# A nanobody against the helix and strand surface of a putative quinol monooxygenase

A methionine, with its long, flexible, sulfur-bearing side chain, stood on a helix beside a β-strand at the site examined here. The site belonged to a putative quinol monooxygenase from an unclassified Mucilaginibacter, and the binder was a nanobody of 113 residues. All structures and binding effects were computed, and none was measured.

Target sequence: MEPLVLLIKFTANAGNKKEFKRLLMELFEAISKEPTFVNAILHEGVQQPDEILVYETWNETLENFLKVQMVKPYRALYEKALTALNVTRELSVYTPFASWVAEVPNRKLL

Starting nanobody: DVQLQASGGGSVQAGGSLRLSCVASQNLGLFIDMGWYRQVPGSQRERVALILSTYTDYAGSVEGRFTISRDNAKNSIYLQMNNLKPEDSAVYYCRAFRGDSYWGQGTQVTVSS

The predicted pose of the binder on its target:
Amino acid sequence: MEPLVLLIKFTANAGNKKEFKRLLMELFEAISKEPTFVNAILHEGVQQPDEILVYETWNETLENFLKVQMVKPYRALYEKALTALNVTRELSVYTPFASWVAEVPNRKLL
Amino acid sequence: DVQLQASGGGSVQAGGSLRLSCVASQNLGLFIDMGWYRQVPGSQRERVALILSTYTDYAGSVEGRFTISRDNAKNSIYLQMNNLKPEDSAVYYCRAFRGDSYWGQGTQVTVSS
Repeated sequence: MEPLVLLIKFTANAGNKKEFKRLLMELFEAISKEPTFVNAILHEGVQQPDEILVYETWNETLENFLKVQMVKPYRALYEKALTALNVTRELSVYTPFASWVAEVPNRKLL
Repeated sequence: DVQLQASGGGSVQAGGSLRLSCVASQNLGLFIDMGWYRQVPGSQRERVALILSTYTDYAGSVEGRFTISRDNAKNSIYLQMNNLKPEDSAVYYCRAFRGDSYWGQGTQVTVSS
């Protein structure tokens, strides 16, 4: 099964961004325990102060992700909060074709 | 409260075109995805098209003939249906998803031979 990659650009105005970041971190604490979760990286916009970018990878099909993962009960409070904060999102779907991970140098002695 | 109003159905001869519209009562960016479904009497609703922002997906039977699109400024999604066939006759529904599904009222599409 090819991994599913989601790129999600959130728009949250400056008054709501701090609370939104907190909600995202709480959500990903729960998400990170899902058996099909691979990883996620959360980013702030460097010159886009209202933008948060999430890059996440799953061992799941898009169809199953929408039917199973997006309806998990622990997401309910998060979805309500996003609506209350008027945080919008743009989702893009990708399949990875290559990756590199830098190795951490081994220490010789402790 | 989320309200969706679908329109643009009608009768057309095979080979013709129709454009369906669905207007949401909220900013489209508040939903995870939106789409069009269709139902013939005695069958379950089947997904015809899905849109997440720019990513789209289609049922195999309509791929190449139907195009889903969205206009965020008008809180609307559309389904352009070209080269219509009698088997495309159904009641068409728009759907918006945000943990729960929100459904529009159906609009009838009838394609005659």

Residues were numbered sequentially along each chain, without an antibody numbering scheme. In the starting model, the binder's CDR1 loop hydrogen-bonded to target strand residue R89, CDR2 lay near target L91, and CDR3 rested against helical residues, including that methionine, M70. Each variant was made from the best design so far, called the parent.

## 1. G29->L/L30->N/S53->G/D57->K

Binder G29 and L30 made backbone hydrogen bonds to target R89, and L30 also lay against N86 and T88. Binder S53 touched target E90 and bonded to the L91 backbone, while binder D57 had no steady partner. With the four changes, predicted affinity worsened, and the parent was retained. No reliable pose emerged, so the contacts could not identify the cause.

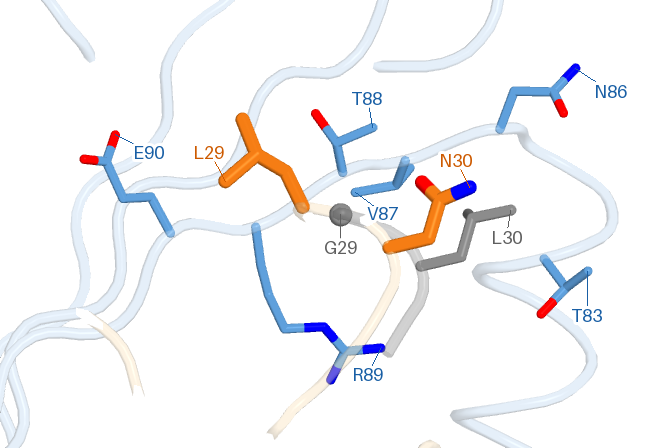
L30->N and G29->L near target N86, T88, R89 and E90, with old side chains in gray, new ones in orange and target residues in blue. Each close-up shows one of several predicted models, with close polar atoms joined by dashes; the text goes by what most predictions agree on, which may be fewer bonds.

## 2. I32->E

Binder I32, in CDR1, rested on target M70. Relative to the parent, glutamate greatly weakened the predicted association. The variant could not be placed with confidence, perhaps because burying a carboxylate against methionine strips it of water and offers little in return.

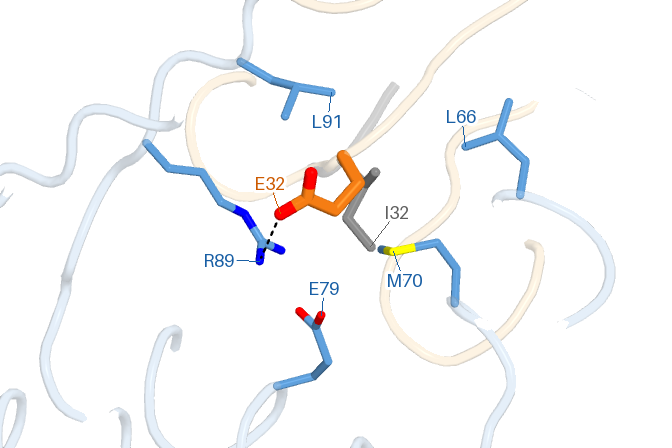
I32->E near target L66, M70, E79, R89 and L91.

## 3. G29->E/L52->P

Binder G29 paired with the backbone of target R89, and binder L52 covered target L91. The computed effect of these changes on binding was strongly detrimental. No dependable pose remained. Proline may have distorted CDR2, although its effect was not separated from that of the glutamate.

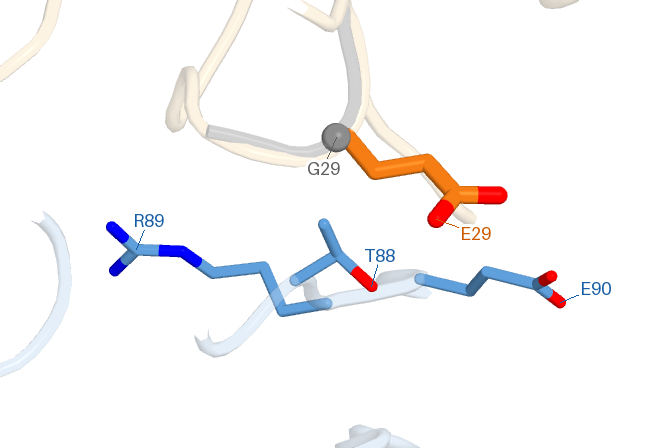
G29->E, overlaid on the parent's pose, near target T88, R89 and E90.

## 4. I32->V

This change removed a single carbon from binder I32, the neighbor of target M70. Predicted affinity fell sharply, and the binding geometry became uncertain. Since valine is also nonpolar and β-branched, the result suggested that this position needed reach as well as hydrophobicity.

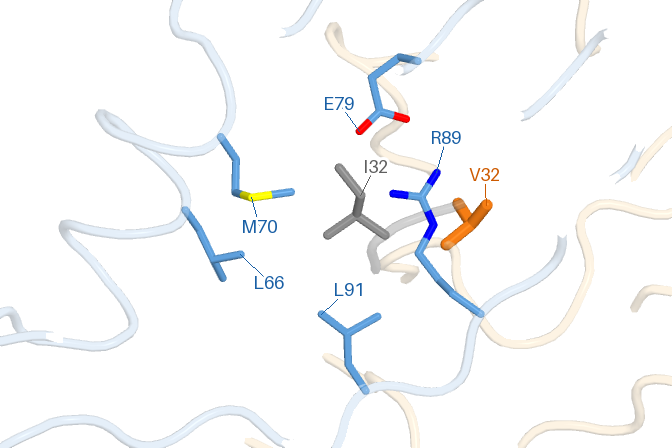
I32->V, overlaid on the parent's pose, near target L66, M70 and L91.

## 5. L50->F/L52->F

In CDR2, binder L50 grazed target L66, and binder L52 lay on target L91. Compared with the parent, the two phenylalanines greatly weakened the modelled association. No convincing pose was found. One or both rigid rings may have been too bulky for the space the leucines occupied.

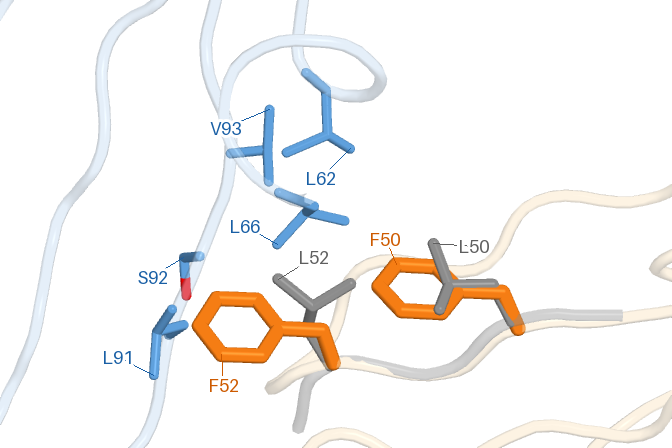
L52->F and L50->F, overlaid on the parent's pose, near target L62, L66 and L91.

## 6. G29->V/I32->V/S53->N/R98->I

Binder G29 and S53 hydrogen-bonded to the target strand at R89 and L91, while binder I32 and R98 met target M70 and T83. The predicted effect on binding was severely detrimental, and the interface could not be defined. Valine at position 32 had already been costly alone and might have sufficed to explain the loss.

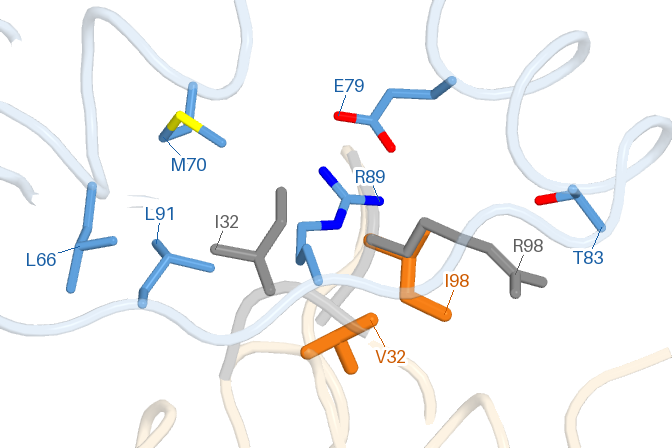
R98->I and I32->V, overlaid on the parent's pose, near target M70, E79 and T83.

## 7. S53->G/R98->S

Binder S53 contacted target E90 and the backbone of L91, and binder R98 leaned on target T83. With both residues made smaller, predicted affinity improved, and this variant became the parent.

G53 only brushed target L91, and S98 only brushed target E79, but binder L52 gained packing against target L66. The smaller residues may have let the loops settle differently, offsetting the lost hydrogen bond. Neither change was tested alone.

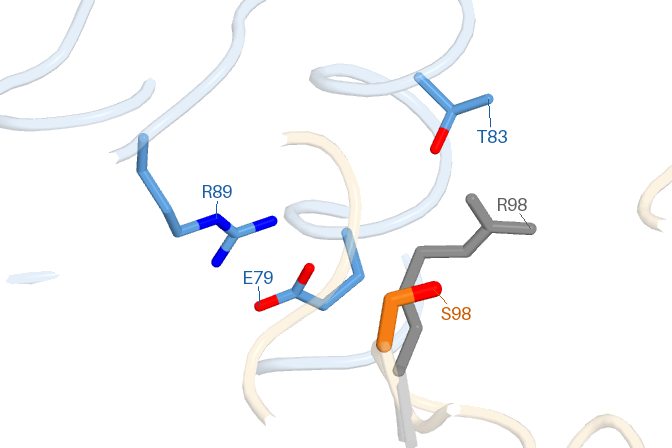
R98->S near target E79, T83 and R89.

## 8. L30->N/F31->L

Binder L30 lay against target N86 and T88 and bonded through its backbone to R89. Binder F31 made only glancing contact with target R89 and L91. Relative to the parent, the pair markedly weakened the computed association and left no trustworthy pose. One possibility was that the F31 ring supported the shape of CDR1 despite its small share of the interface.

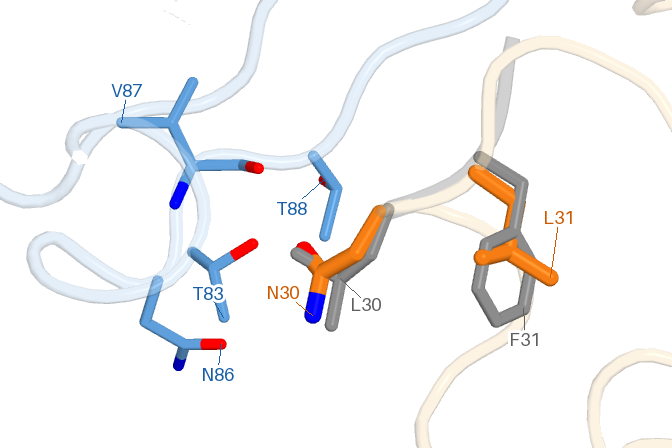
L30->N and F31->L near target T83, N86, V87 and T88.

## 9. G29->M/L30->N/I32->F/F97->S

Binder G29 and L30 held the target strand at R89, while binder I32 and F97 both touched target M70. The effect of the four changes on predicted binding was favorable, and all were carried forward.

F32 now reached target F65, L66, M70, R89 and L91, spanning helix and strand. M29 lay across target T88 and E90, N30 hydrogen-bonded to the backbone of target V87, and both kept their backbone bonds to R89. S97 had no lasting contact. Binder L50 replaced L52 against target L66, and binder N27 lost its contact with target T88.

The ring at position 32 plausibly filled space that smaller residues left open, although no single change could be credited. N30 had also appeared in two rejected variants, so its value may have depended on its neighbors.

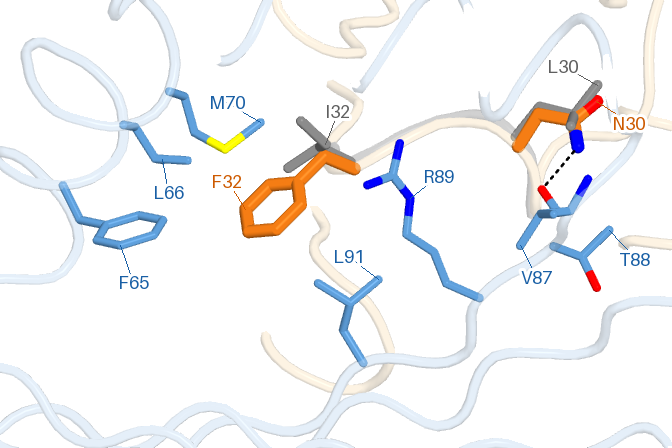
I32->F and L30->N near target F65, L66, M70, V87, R89 and L91.

## 10. T54->K/Y55->K

Binder T54 skimmed target L91 and S92, and binder Y55 sat against target L62 and V93. With two lysines in their place, expected affinity dropped steeply. The model gave no secure placement. Exchanging an aromatic ring for a charge beside two nonpolar residues was a likely contributor.

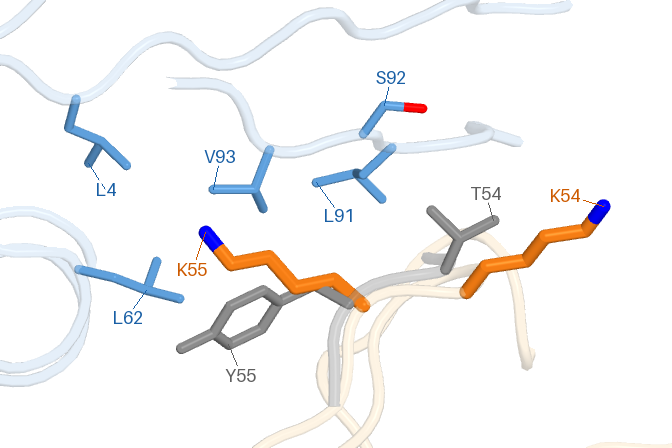
Y55->K and T54->K, overlaid on the parent's pose, near target L62, L91, S92 and V93.

## 11. N30->D/F32->I/G53->V/G99->W

Binder N30 bonded to target V87 and R89, and binder F32 bridged helix and strand. Binder G53 lightly touched target L91, as binder G99 did target M70, V71 and E79. Against the parent, these changes greatly weakened the predicted association.

The nanobody adopted a different pose. D30 had no steady partner, I32 met only target L91, V53 met target L66, and W99 reached target L7. Losing the strand bonds and the broad aromatic contact probably outweighed the new packing.

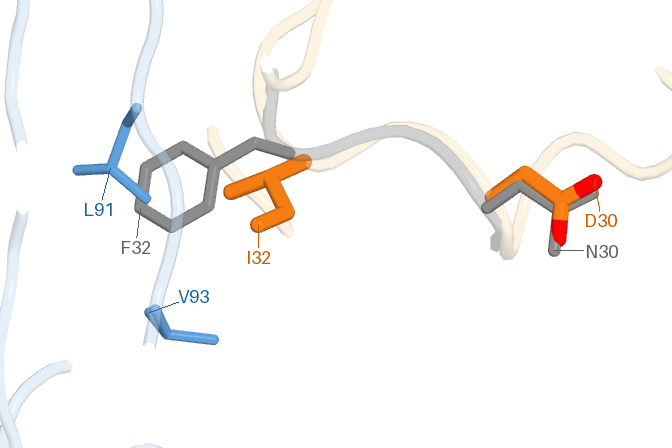
F32->I and N30->D, with the parent overlaid on the new pose, near target L91 and V93.

## 12. D100->E

Binder D100, in CDR3, was in marginal contact with target K80. The computed effect of lengthening it was essentially neutral, and the parent was kept. E100 remained at the fringe of K80, while binder M29 lost its packing on target E90. With the charge conserved, the extra methylene apparently added little.

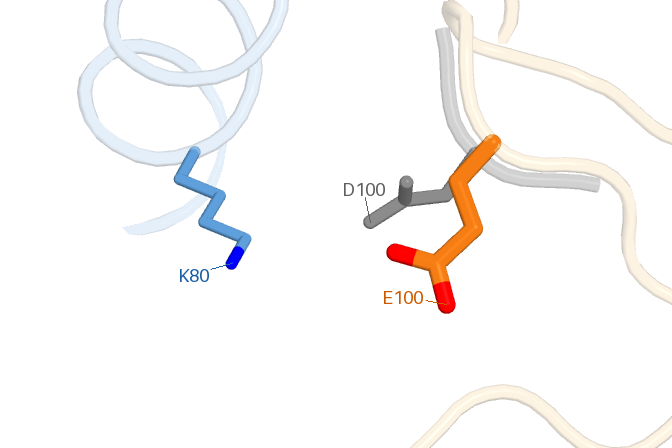
D100->E near target K80.

## 13. N30->G/L52->A

Binder N30 hydrogen-bonded to target V87 and R89, and binder L52 covered target L91. After both were trimmed, predicted affinity worsened greatly, and no pose was well supported. Glycine may have loosened CDR1, and alanine was probably too short to cover L91.

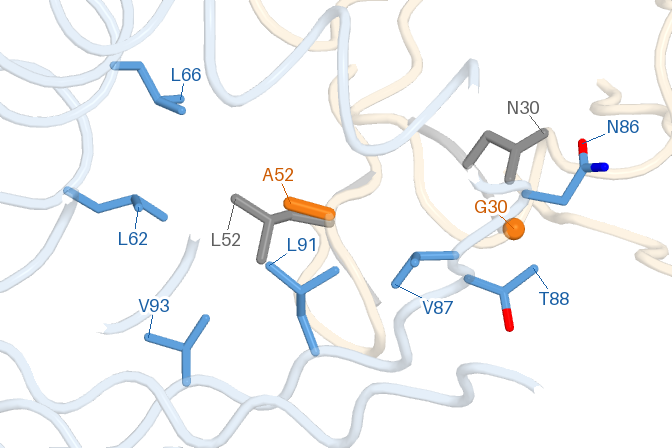
N30->G and L52->A, overlaid on the parent's pose, near target L66, V87, T88 and L91.

## 14. L52->E/G99->Q

Binder L52 rested on target L91, while binder G99 just reached target M70, V71 and E79. Relative to the parent, the two changes severely weakened the modelled association. The contacts could not be assigned reliably. A charge against L91 was a plausible cause, although L52 was never changed alone.

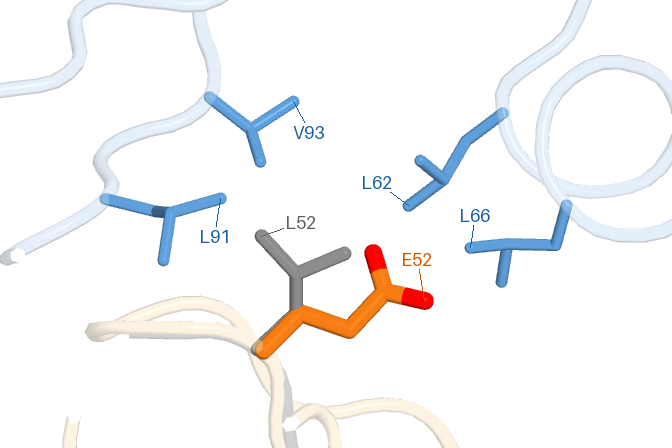
L52->E, overlaid on the parent's pose, near target L62, L66, L91 and V93.

## 15. Y55->L/G99->Q

Binder Y55 lay against target L62 and V93, and binder G99 grazed target M70, V71 and E79. The predicted effect on binding was strongly detrimental.

Q99 touched target V71 and A76 and hydrogen-bonded to the backbones of K72 and A76. However, L55 scarcely reached target L62, and binder M29 and N30 lost their hydrogen bonds to the target strand. The new bonds apparently could not compensate for these losses.

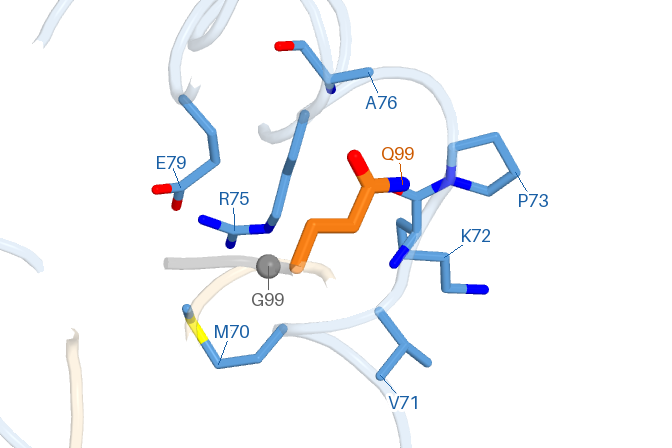
G99->Q near target M70, V71, K72, A76 and E79.

## 16. D57->K

Binder D57, in CDR2, had no persistent contact with the target. With its charge reversed, predicted affinity improved, and the change was kept.

K57 formed a salt bridge with target E63, which probably added attraction where there had been two like charges. The same change had been part of the rejected first variant, showing how a useful substitution can be hidden by its companions or its background.

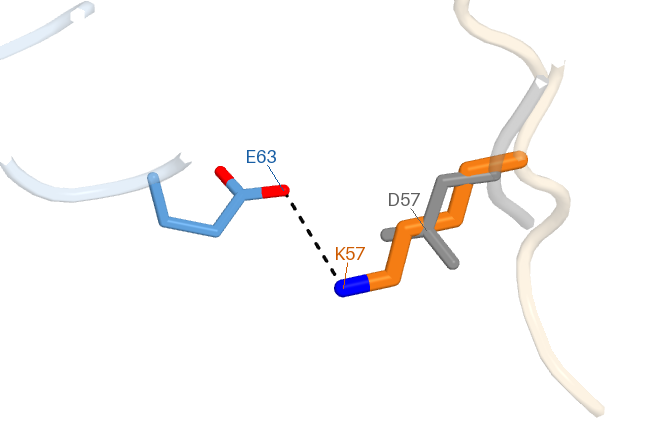
D57->K near target E63.

## What the target favored

Variant 16 was the best design overall, carrying G29->M/L30->N/I32->F/S53->G/D57->K/F97->S/R98->S. It was predicted to bind far better than the starting nanobody, although confidence in its modelled interface was only moderate.

Final nanobody: DVQLQASGGGSVQAGGSLRLSCVASQNLMNFFDMGWYRQVPGSQRERVALILGTYTKYAGSVEGRFTISRDNAKNSIYLQMNNLKPEDSAVYYCRASSGDSYWGQGTQVTVSS

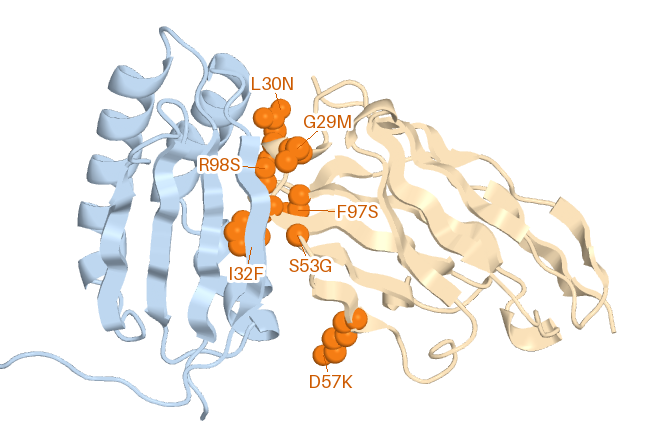
The final complex, with the target in pale blue, the binder in pale orange and side chains that differ from the start as orange spheres.

The predictions favored a binder that hydrogen-bonded to the target backbone at V87 and R89 and covered the adjacent nonpolar surface. Binder M29 and N30 supplied the bonds, and a large aromatic residue at position 32 reached from target M70 to L91. Leucines at binder positions 50 and 52 covered target L66 and L91, and tyrosine at 55 covered target L62 and V93.

Around this center, the predictions favored small residues at binder positions 53 and 98, taken together, and complementary charges. In the final model, binder K57 and framework R47 paired with target E63, and binder D100 with target K80.

The clearest changes to avoid were a shorter or acidic side chain at position 32. Every variant that replaced binder F31, L52, Y55 or G99 was also predicted to bind far worse, though always with other changes present. New contacts elsewhere were not favored when the CDR1 bonds to the target strand were lost.